The target, a peroxiredoxin from Halobacteria: MGVPSLGVSQDTTQAPDFTAPSTAGGDVTLSDTLESGPTVILVNRGYWCSFCAEQLQTFSEGSYDLWFNDDVTVLPVVTSELPKLVEMRDRFDLDFQLLADPEGEVAEQYSGTQETSHGLTGVAGTYVVDTDGAIRYEQVADHPADRTYGNFVRYFIRNDFADPFGGD

The starting design, a 64-residue minibinder: RLNGLPLLMNRIFAAIEEISLSEAKRMIKEHIEKNAKSEQQLADMEYAARQFLETYERRKKAMQ

A model of the two together, with the target as the first chain:
């Protein structure tokens, strides 16, 4: 019996764990979601953000294939209070849960926060985390319209977390 | 506000084997012309389209 080859580097940045209240009720913890598959973390600016909502719509169940729905968890983390996120789900017809991060604690562990006319605002960011907890994709928005959309993430995960065309 | 552009681009990407780069550019240009309602919105939509089309072009080339 041969010794397994372990050529994989341990350089991969680990996603900080977090727990946040969910529009589906109760709390959600990132590490729990990783037990069932990869997780896409979508840090959002706030409930008012139409760029964020339009990005989120590309992740809705009707926008991607069954493989994405079977194994992948989508966690939108929004710098807003939970009641506002319930309104946001209804307003934009979103079919998955939203996580409340009103003090920006999760956002600060990821893409960060900034001050805007809306007050403390998460910096929009897209993260794909594999089941080992490693961040395999990171895109932080330098512009409100600079987003990673659902079908790119689907292809990225289907290609074993490889993007042969470079980052972003 | 991008007025449906992200959903259009997401659907164009899903059909990348069937929609040429020139068709994707045309579809996106037409959507922007029809739906942009301010100079700021036009600028935002054009920015998003540029980023998408760069990715789209790279993947089309890799598939050839």
């Amino acid at each position: 019996m041969g010794v397994p080859s372990l050529g994989v580097s341990q350089d991969t940045t680990q996603a900080p764990d977090f727990t946040a209240p969910s529009t589906a009720g109760g709390d959600v913890t990132l590490s729990d979601t990783l037990e069932s598959g990869p997780t896409v973390i979508l840090v959002n600016r706030g409930y008012w953000c139409s760029f964020c909502a339009e990005q989120l719509q590309t992740f809705s169940e009707g926008s991607y294939d069954l493989w994405f729905n079977d194994d992948v968890t989508v966690l939108p983390v929004v710098t807003s209070e939970l009641p506002k996120l319930v309104e946001m789900r209804d307003r934009f017809d979103l079919d998955f849960q939203l996580l409340a991060d009103p003090e920006g604690e999760v956002a600060e562990q990821y893409s960060g926060t900034q001050e805007t006319s809306h007050g403390l605002t998460g910096v929009a960011g897209t993260y794909v985390v594999d089941t080992d907890g490693a961040i395999r994709y990171e895109q932080v928005a330098d512009h409100p319209a600079d987003r990673t959309y659902g079908n790119f993430v689907r292809y990225f995960i289907r290609n074993d977390f490889a993007d042969p065309f470079g980052g972003d | 506000r991008l007025n449906g552009l992200p959903l259009l681009m997401n659907r164009i990407f899903a059909a990348i084997e069937e929609i040429s780069l020139s068709e994707a550019k045309r579809m996106i240009k037409e959507h922007i012309e029809k739906n942009a309602k301010s100079e700021q919105q036009l600028a935002d939509m054009e920015y998003a389209a540029r980023q998408f089309l760069e990715t789209y072009e790279r993947r089309k080339k890799a598939m050839q």

The binder's opening loop lies against target Ser50, Phe51 and Glu54. Its first helix runs past target Thr58, Tyr149, Asn151 and Tyr155, while its third helix reaches target His143, Asp146 and Phe165. All structures here, and all verdicts on whether binding rises, falls or holds, are computed rather than measured. Each mutant is made from, and compared with, the best binder so far, called the working design.

What does glycine in place of Ala14 do?

Prediction: It is expected to enhance affinity greatly, and is carried forward. Either residue at this first-helix position only grazes target Asn151 and Tyr155. Nearby, binder Leu7 gains contact with target Glu61, and binder Arg11 forms a salt bridge to that glutamate, so the benefit may be indirect.

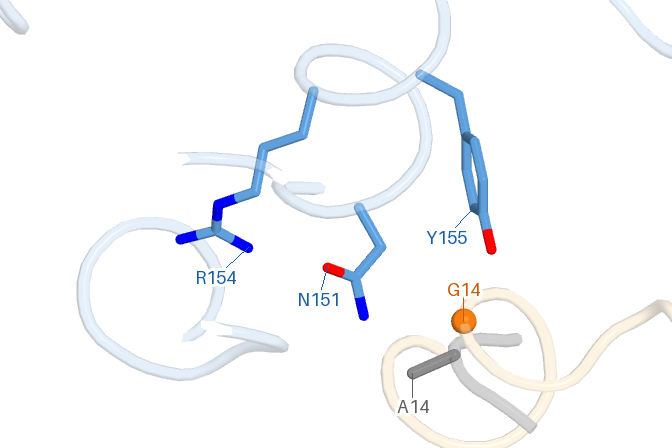
Glycine (orange) in place of Ala14 (gray), with target Asn151, Arg154 and Tyr155 (blue). Throughout, dashed lines are the polar contacts of just the one model drawn; the text follows the consensus of the predictions, so the two can differ.

What about arginine in place of Met9, with leucine in place of Arg58?

Prediction: The pair is expected to reduce affinity sharply. Position 9 still rests on target Tyr149, and position 58 has no stable partner before or after, but binder Tyr47 loses target Asp146. Neither substitution can be blamed alone.

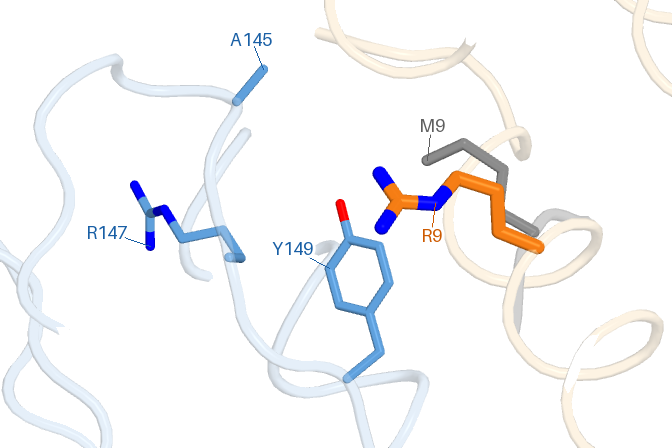
Arginine in place of Met9, near target Ala145, Arg147 and Tyr149.

How does tyrosine in place of Pro6 fare alongside glutamate in place of Arg59?

Prediction: A large reduction in affinity is expected. Binder Pro6, in the first helix, sits against target Glu54 and Tyr149, while binder Arg59 brushes target Phe165. The mutant cannot be placed reliably, so crowding by the new ring is only a guess.

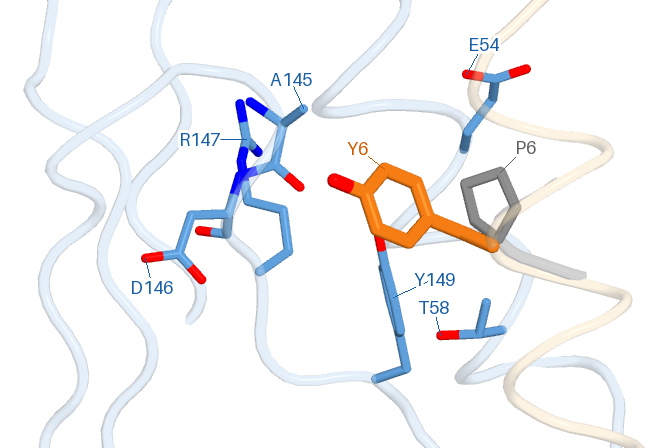
Tyrosine in place of Pro6, overlaid on the working design's pose near target Glu54, Thr58 and Tyr149.

And tyrosine in place of Leu2, with aspartate in place of Pro6?

Prediction: These are expected to reduce affinity greatly. In the opening loop, Leu2 nestles against target Phe51 and Ala145 and hydrogen-bonds through its backbone to target Glu54. Aspartate at position 6 might repel that glutamate, but the mutant's binding arrangement is too uncertain to tell.

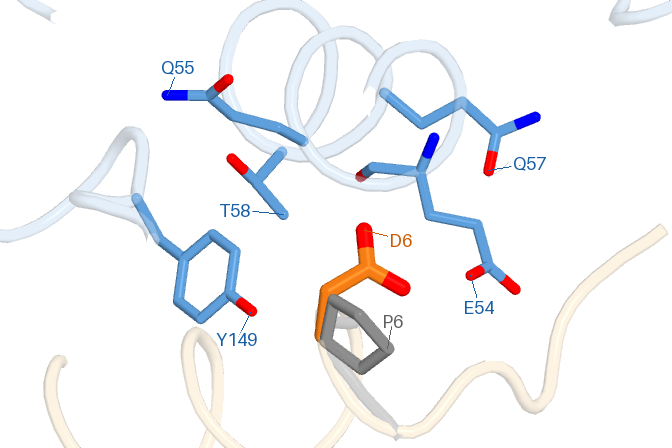
Aspartate in place of Pro6, overlaid on the working design's pose near target Glu54, Thr58 and Tyr149.

What happens with isoleucine in place of Pro6?

Prediction: Expected affinity is much reduced. Isoleucine keeps proline's partners, adding target Phe51 and a backbone hydrogen bond to target Glu54. However, binder Leu2 loses its own bond to Glu54 and leaves target Phe51 and Ala145 for target Ser50, Glu54 and Phe92. The larger side chain appears to displace the loop.

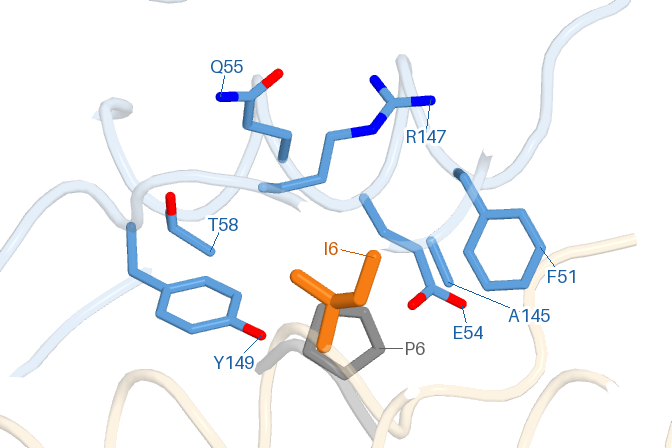
Isoleucine in place of Pro6, near target Phe51, Glu54 and Tyr149.

What comes of asparagine in place of Asp44 and alanine in place of Tyr47?

Prediction: Together they are expected to reduce affinity substantially. Both third-helix positions lose target His143, and position 47 also loses target Asp146, although binder Gln51 gains a hydrogen bond there. The new asparagine merely skims target Phe51. Removing the broad aromatic ring is a plausible cause, though it is not tested alone.

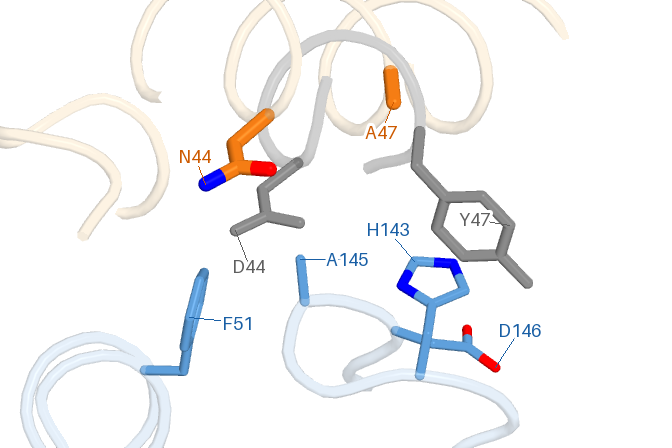
Asparagine and alanine in place of Asp44 and Tyr47, near target Phe51, His143 and Asp146.

How about valine in place of Pro6?

Prediction: Valine is expected to reduce affinity severely. Where proline fits against target Glu54 and Tyr149, this mutant finds no convincing placement. Taken with isoleucine, that suggests hydrophobicity is not enough, and that proline's compact ring or constrained backbone matters.

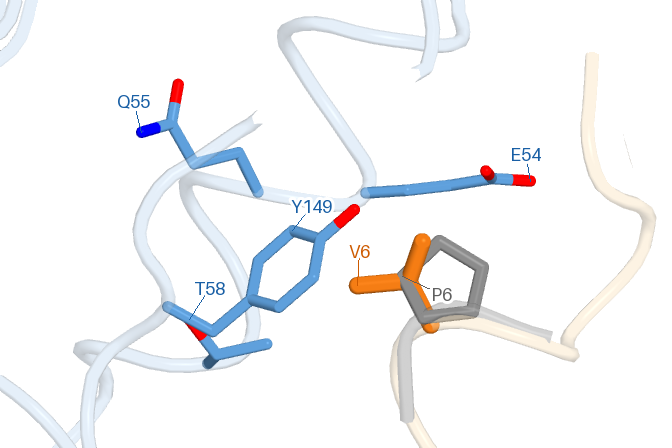
Valine in place of Pro6, near target Glu54, Thr58 and Tyr149.

What follows from tyrosine in place of Phe13 and valine in place of Arg59?

Prediction: A large enhancement of affinity is expected, and both join the working design. Tyrosine keeps the first helix's aromatic contact with target Asn151, Phe152 and Tyr155. Valine, in the third helix, settles against target Phe165, which arginine only brushes. A nonpolar side chain plausibly suits that ring, but either substitution could supply the gain.

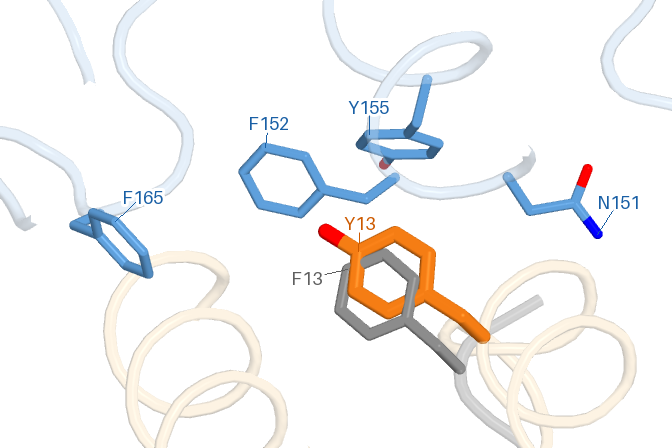
Tyrosine in place of Phe13, near target Asn151, Phe152, Tyr155 and Phe165.

What does lysine in place of Arg58 do?

Prediction: It is expected to preserve affinity, so arginine stays. In the current working design, this third-helix residue leans on target Phe165, and lysine, also long and positively charged, does likewise.

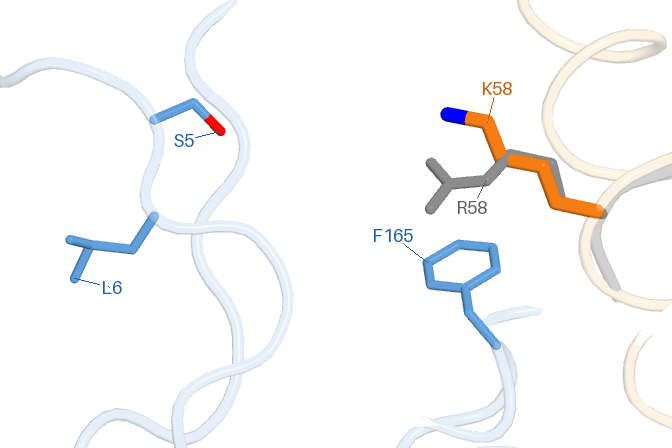
Lysine in place of Arg58, near target Ser5, Leu6 and Phe165.

And valine in place of Met9?

Prediction: Little change in affinity is expected, and methionine remains. The shorter, branched side chain still reaches from the first helix to target Tyr149, suggesting that methionine's length is dispensable.

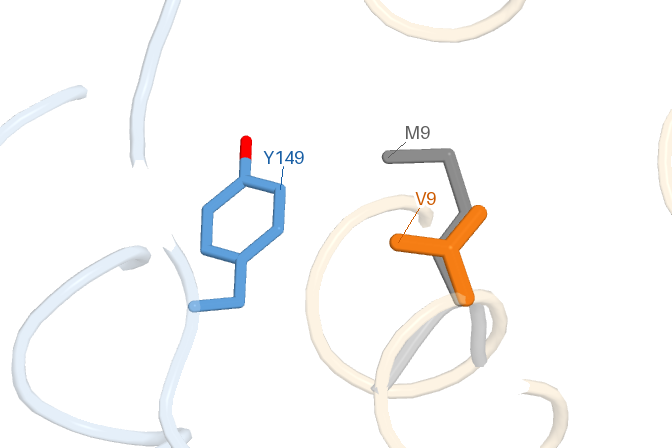
Valine in place of Met9, beside target Tyr149.

How does methionine in place of Arg58 fare?

Prediction: Expected affinity holds about level, leaving the working design as it is. Methionine maintains the contact with target Phe165, which apparently needs no positive charge.

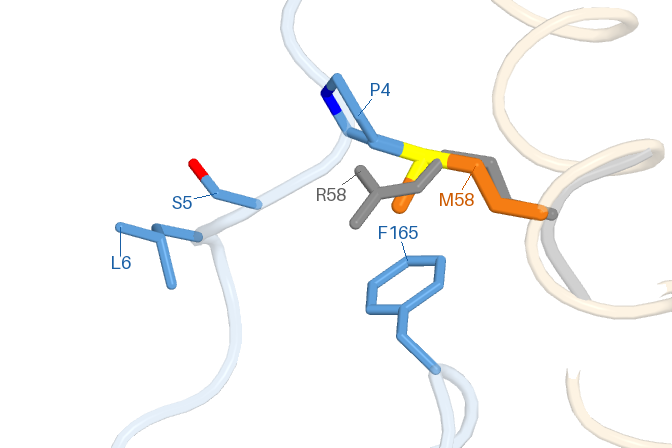
Methionine in place of Arg58, near target Pro4, Ser5, Leu6 and Phe165.

What about tyrosine in place of Asn10, with isoleucine in place of Asp44?

Prediction: This combination is expected to reduce affinity greatly. From the first helix, Asn10 hydrogen-bonds to the backbone of target Thr58, Gly150 and Asn151, while binder Asp44 now touches target Phe51. A bulky ring is unlikely to reproduce the small amide's bonds, but with two substitutions and no dependable model of the complex, the cause stays uncertain.

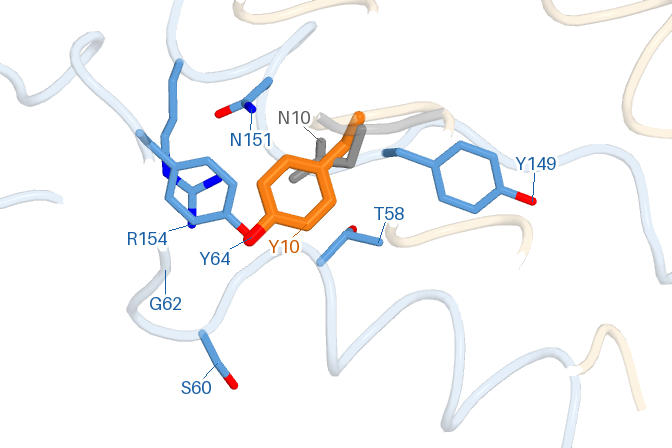
Tyrosine in place of Asn10, overlaid on the working design's pose near target Thr58, Tyr149 and Asn151.

What happens with glutamine in place of Arg58?

Prediction: Affinity is expected to stay much the same, and arginine is retained. Glutamine also lies against target Phe165, so a fairly long side chain seems sufficient, whether charged, polar or nonpolar.

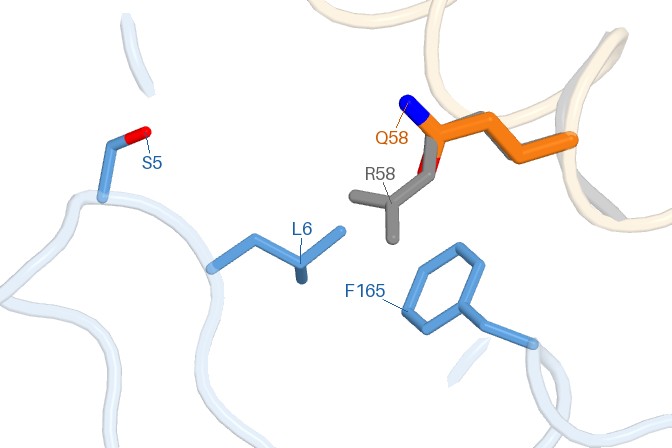
Glutamine in place of Arg58, near target Ser5, Leu6 and Phe165.

How about leucine in place of Met9?

Prediction: Leucine is expected to leave affinity essentially unchanged, and is not adopted. Like methionine and valine, it offers target Tyr149 a nonpolar surface whose exact shape seems unimportant.

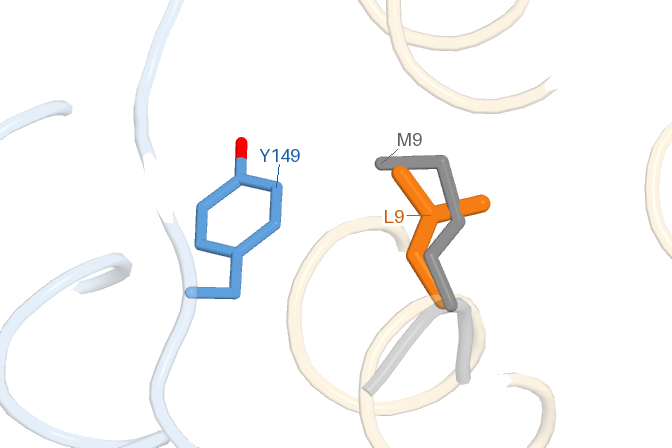
Leucine in place of Met9, beside target Tyr149.

What comes of methionine in place of Ala48 and leucine in place of Ala62?

Prediction: A steep reduction in affinity is expected. Position 48 keeps target Ala145 and adds target Tyr149, but position 62 shifts from target Phe165 to neighboring Pro164, and binder Val59 loses Phe165 too. Extra bulk at either position may unseat the third helix.

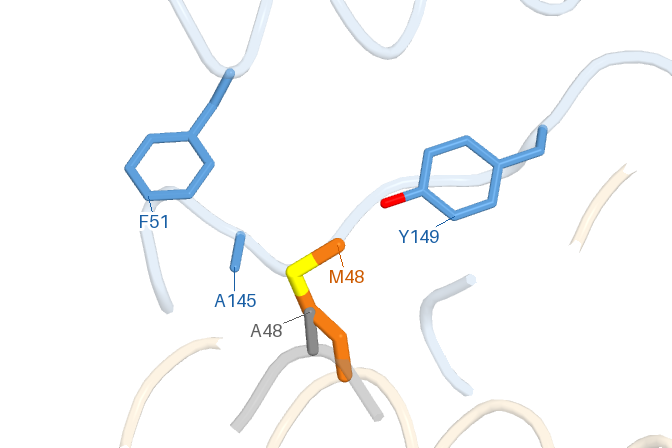
Methionine in place of Ala48, near target Phe51, Ala145 and Tyr149.

What follows from glycine in place of Arg1 and lysine in place of Gln51?

Prediction: The pair is expected to enhance affinity, and both are kept. Binder Arg1 sits near the similarly charged target Arg91. Glycine removes that pairing and makes a backbone hydrogen bond to target Ser50, while binder Gly4 gains one to target Glu54. In the third helix, lysine keeps glutamine's contact with target Asp146 and brings a complementary charge. Either substitution, or both, could be responsible.

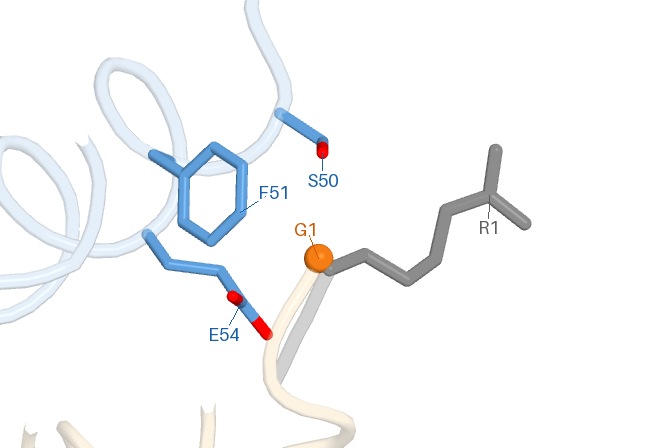
Glycine in place of Arg1, near target Ser50, Phe51 and Glu54.

The best design overall carries Gly1, Tyr13, Gly14, Lys51 and Val59, and is predicted to bind far more strongly than the start, with a confidently modelled interface: GLNGLPLLMNRIYGAIEEISLSEAKRMIKEHIEKNAKSEQQLADMEYAARKFLETYERVKKAMQ

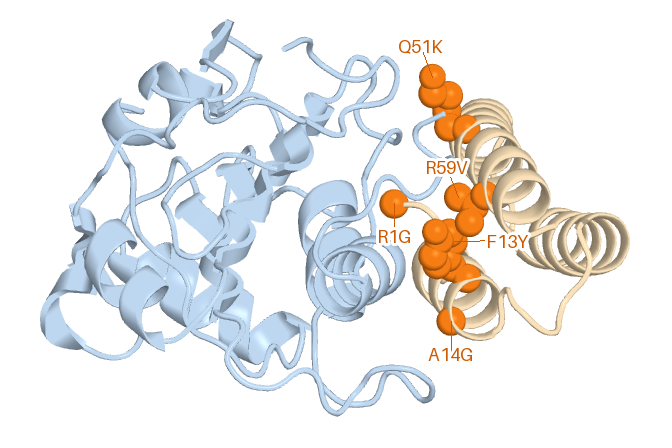
The final complex, with the target pale blue, the binder pale orange and side chains that differ from the start as orange spheres.

For this target, the predictions favor an opening loop that offers backbone hydrogen bonds to target Ser50 and Glu54, with binder Leu2 against target Phe51. In the first helix, they favor proline at 6, asparagine at 10 to bond with the target backbone, an aromatic ring at 13 and glycine at 14. In the third, they favor Tyr47 and Lys51 beside target Asp146, valine at 59 against target Phe165, and small residues at 48 and 62. Of these preferences, only those at 6 and 14 rest on single substitutions.

Binder position 9 accepts several nonpolar side chains, and position 58 several long ones. The predictions argue most clearly against replacing binder Pro6 and, more tentatively, against removing the ring at 47, adding bulk at 10, 48 or 62, or leaving a positive side chain near target Arg91.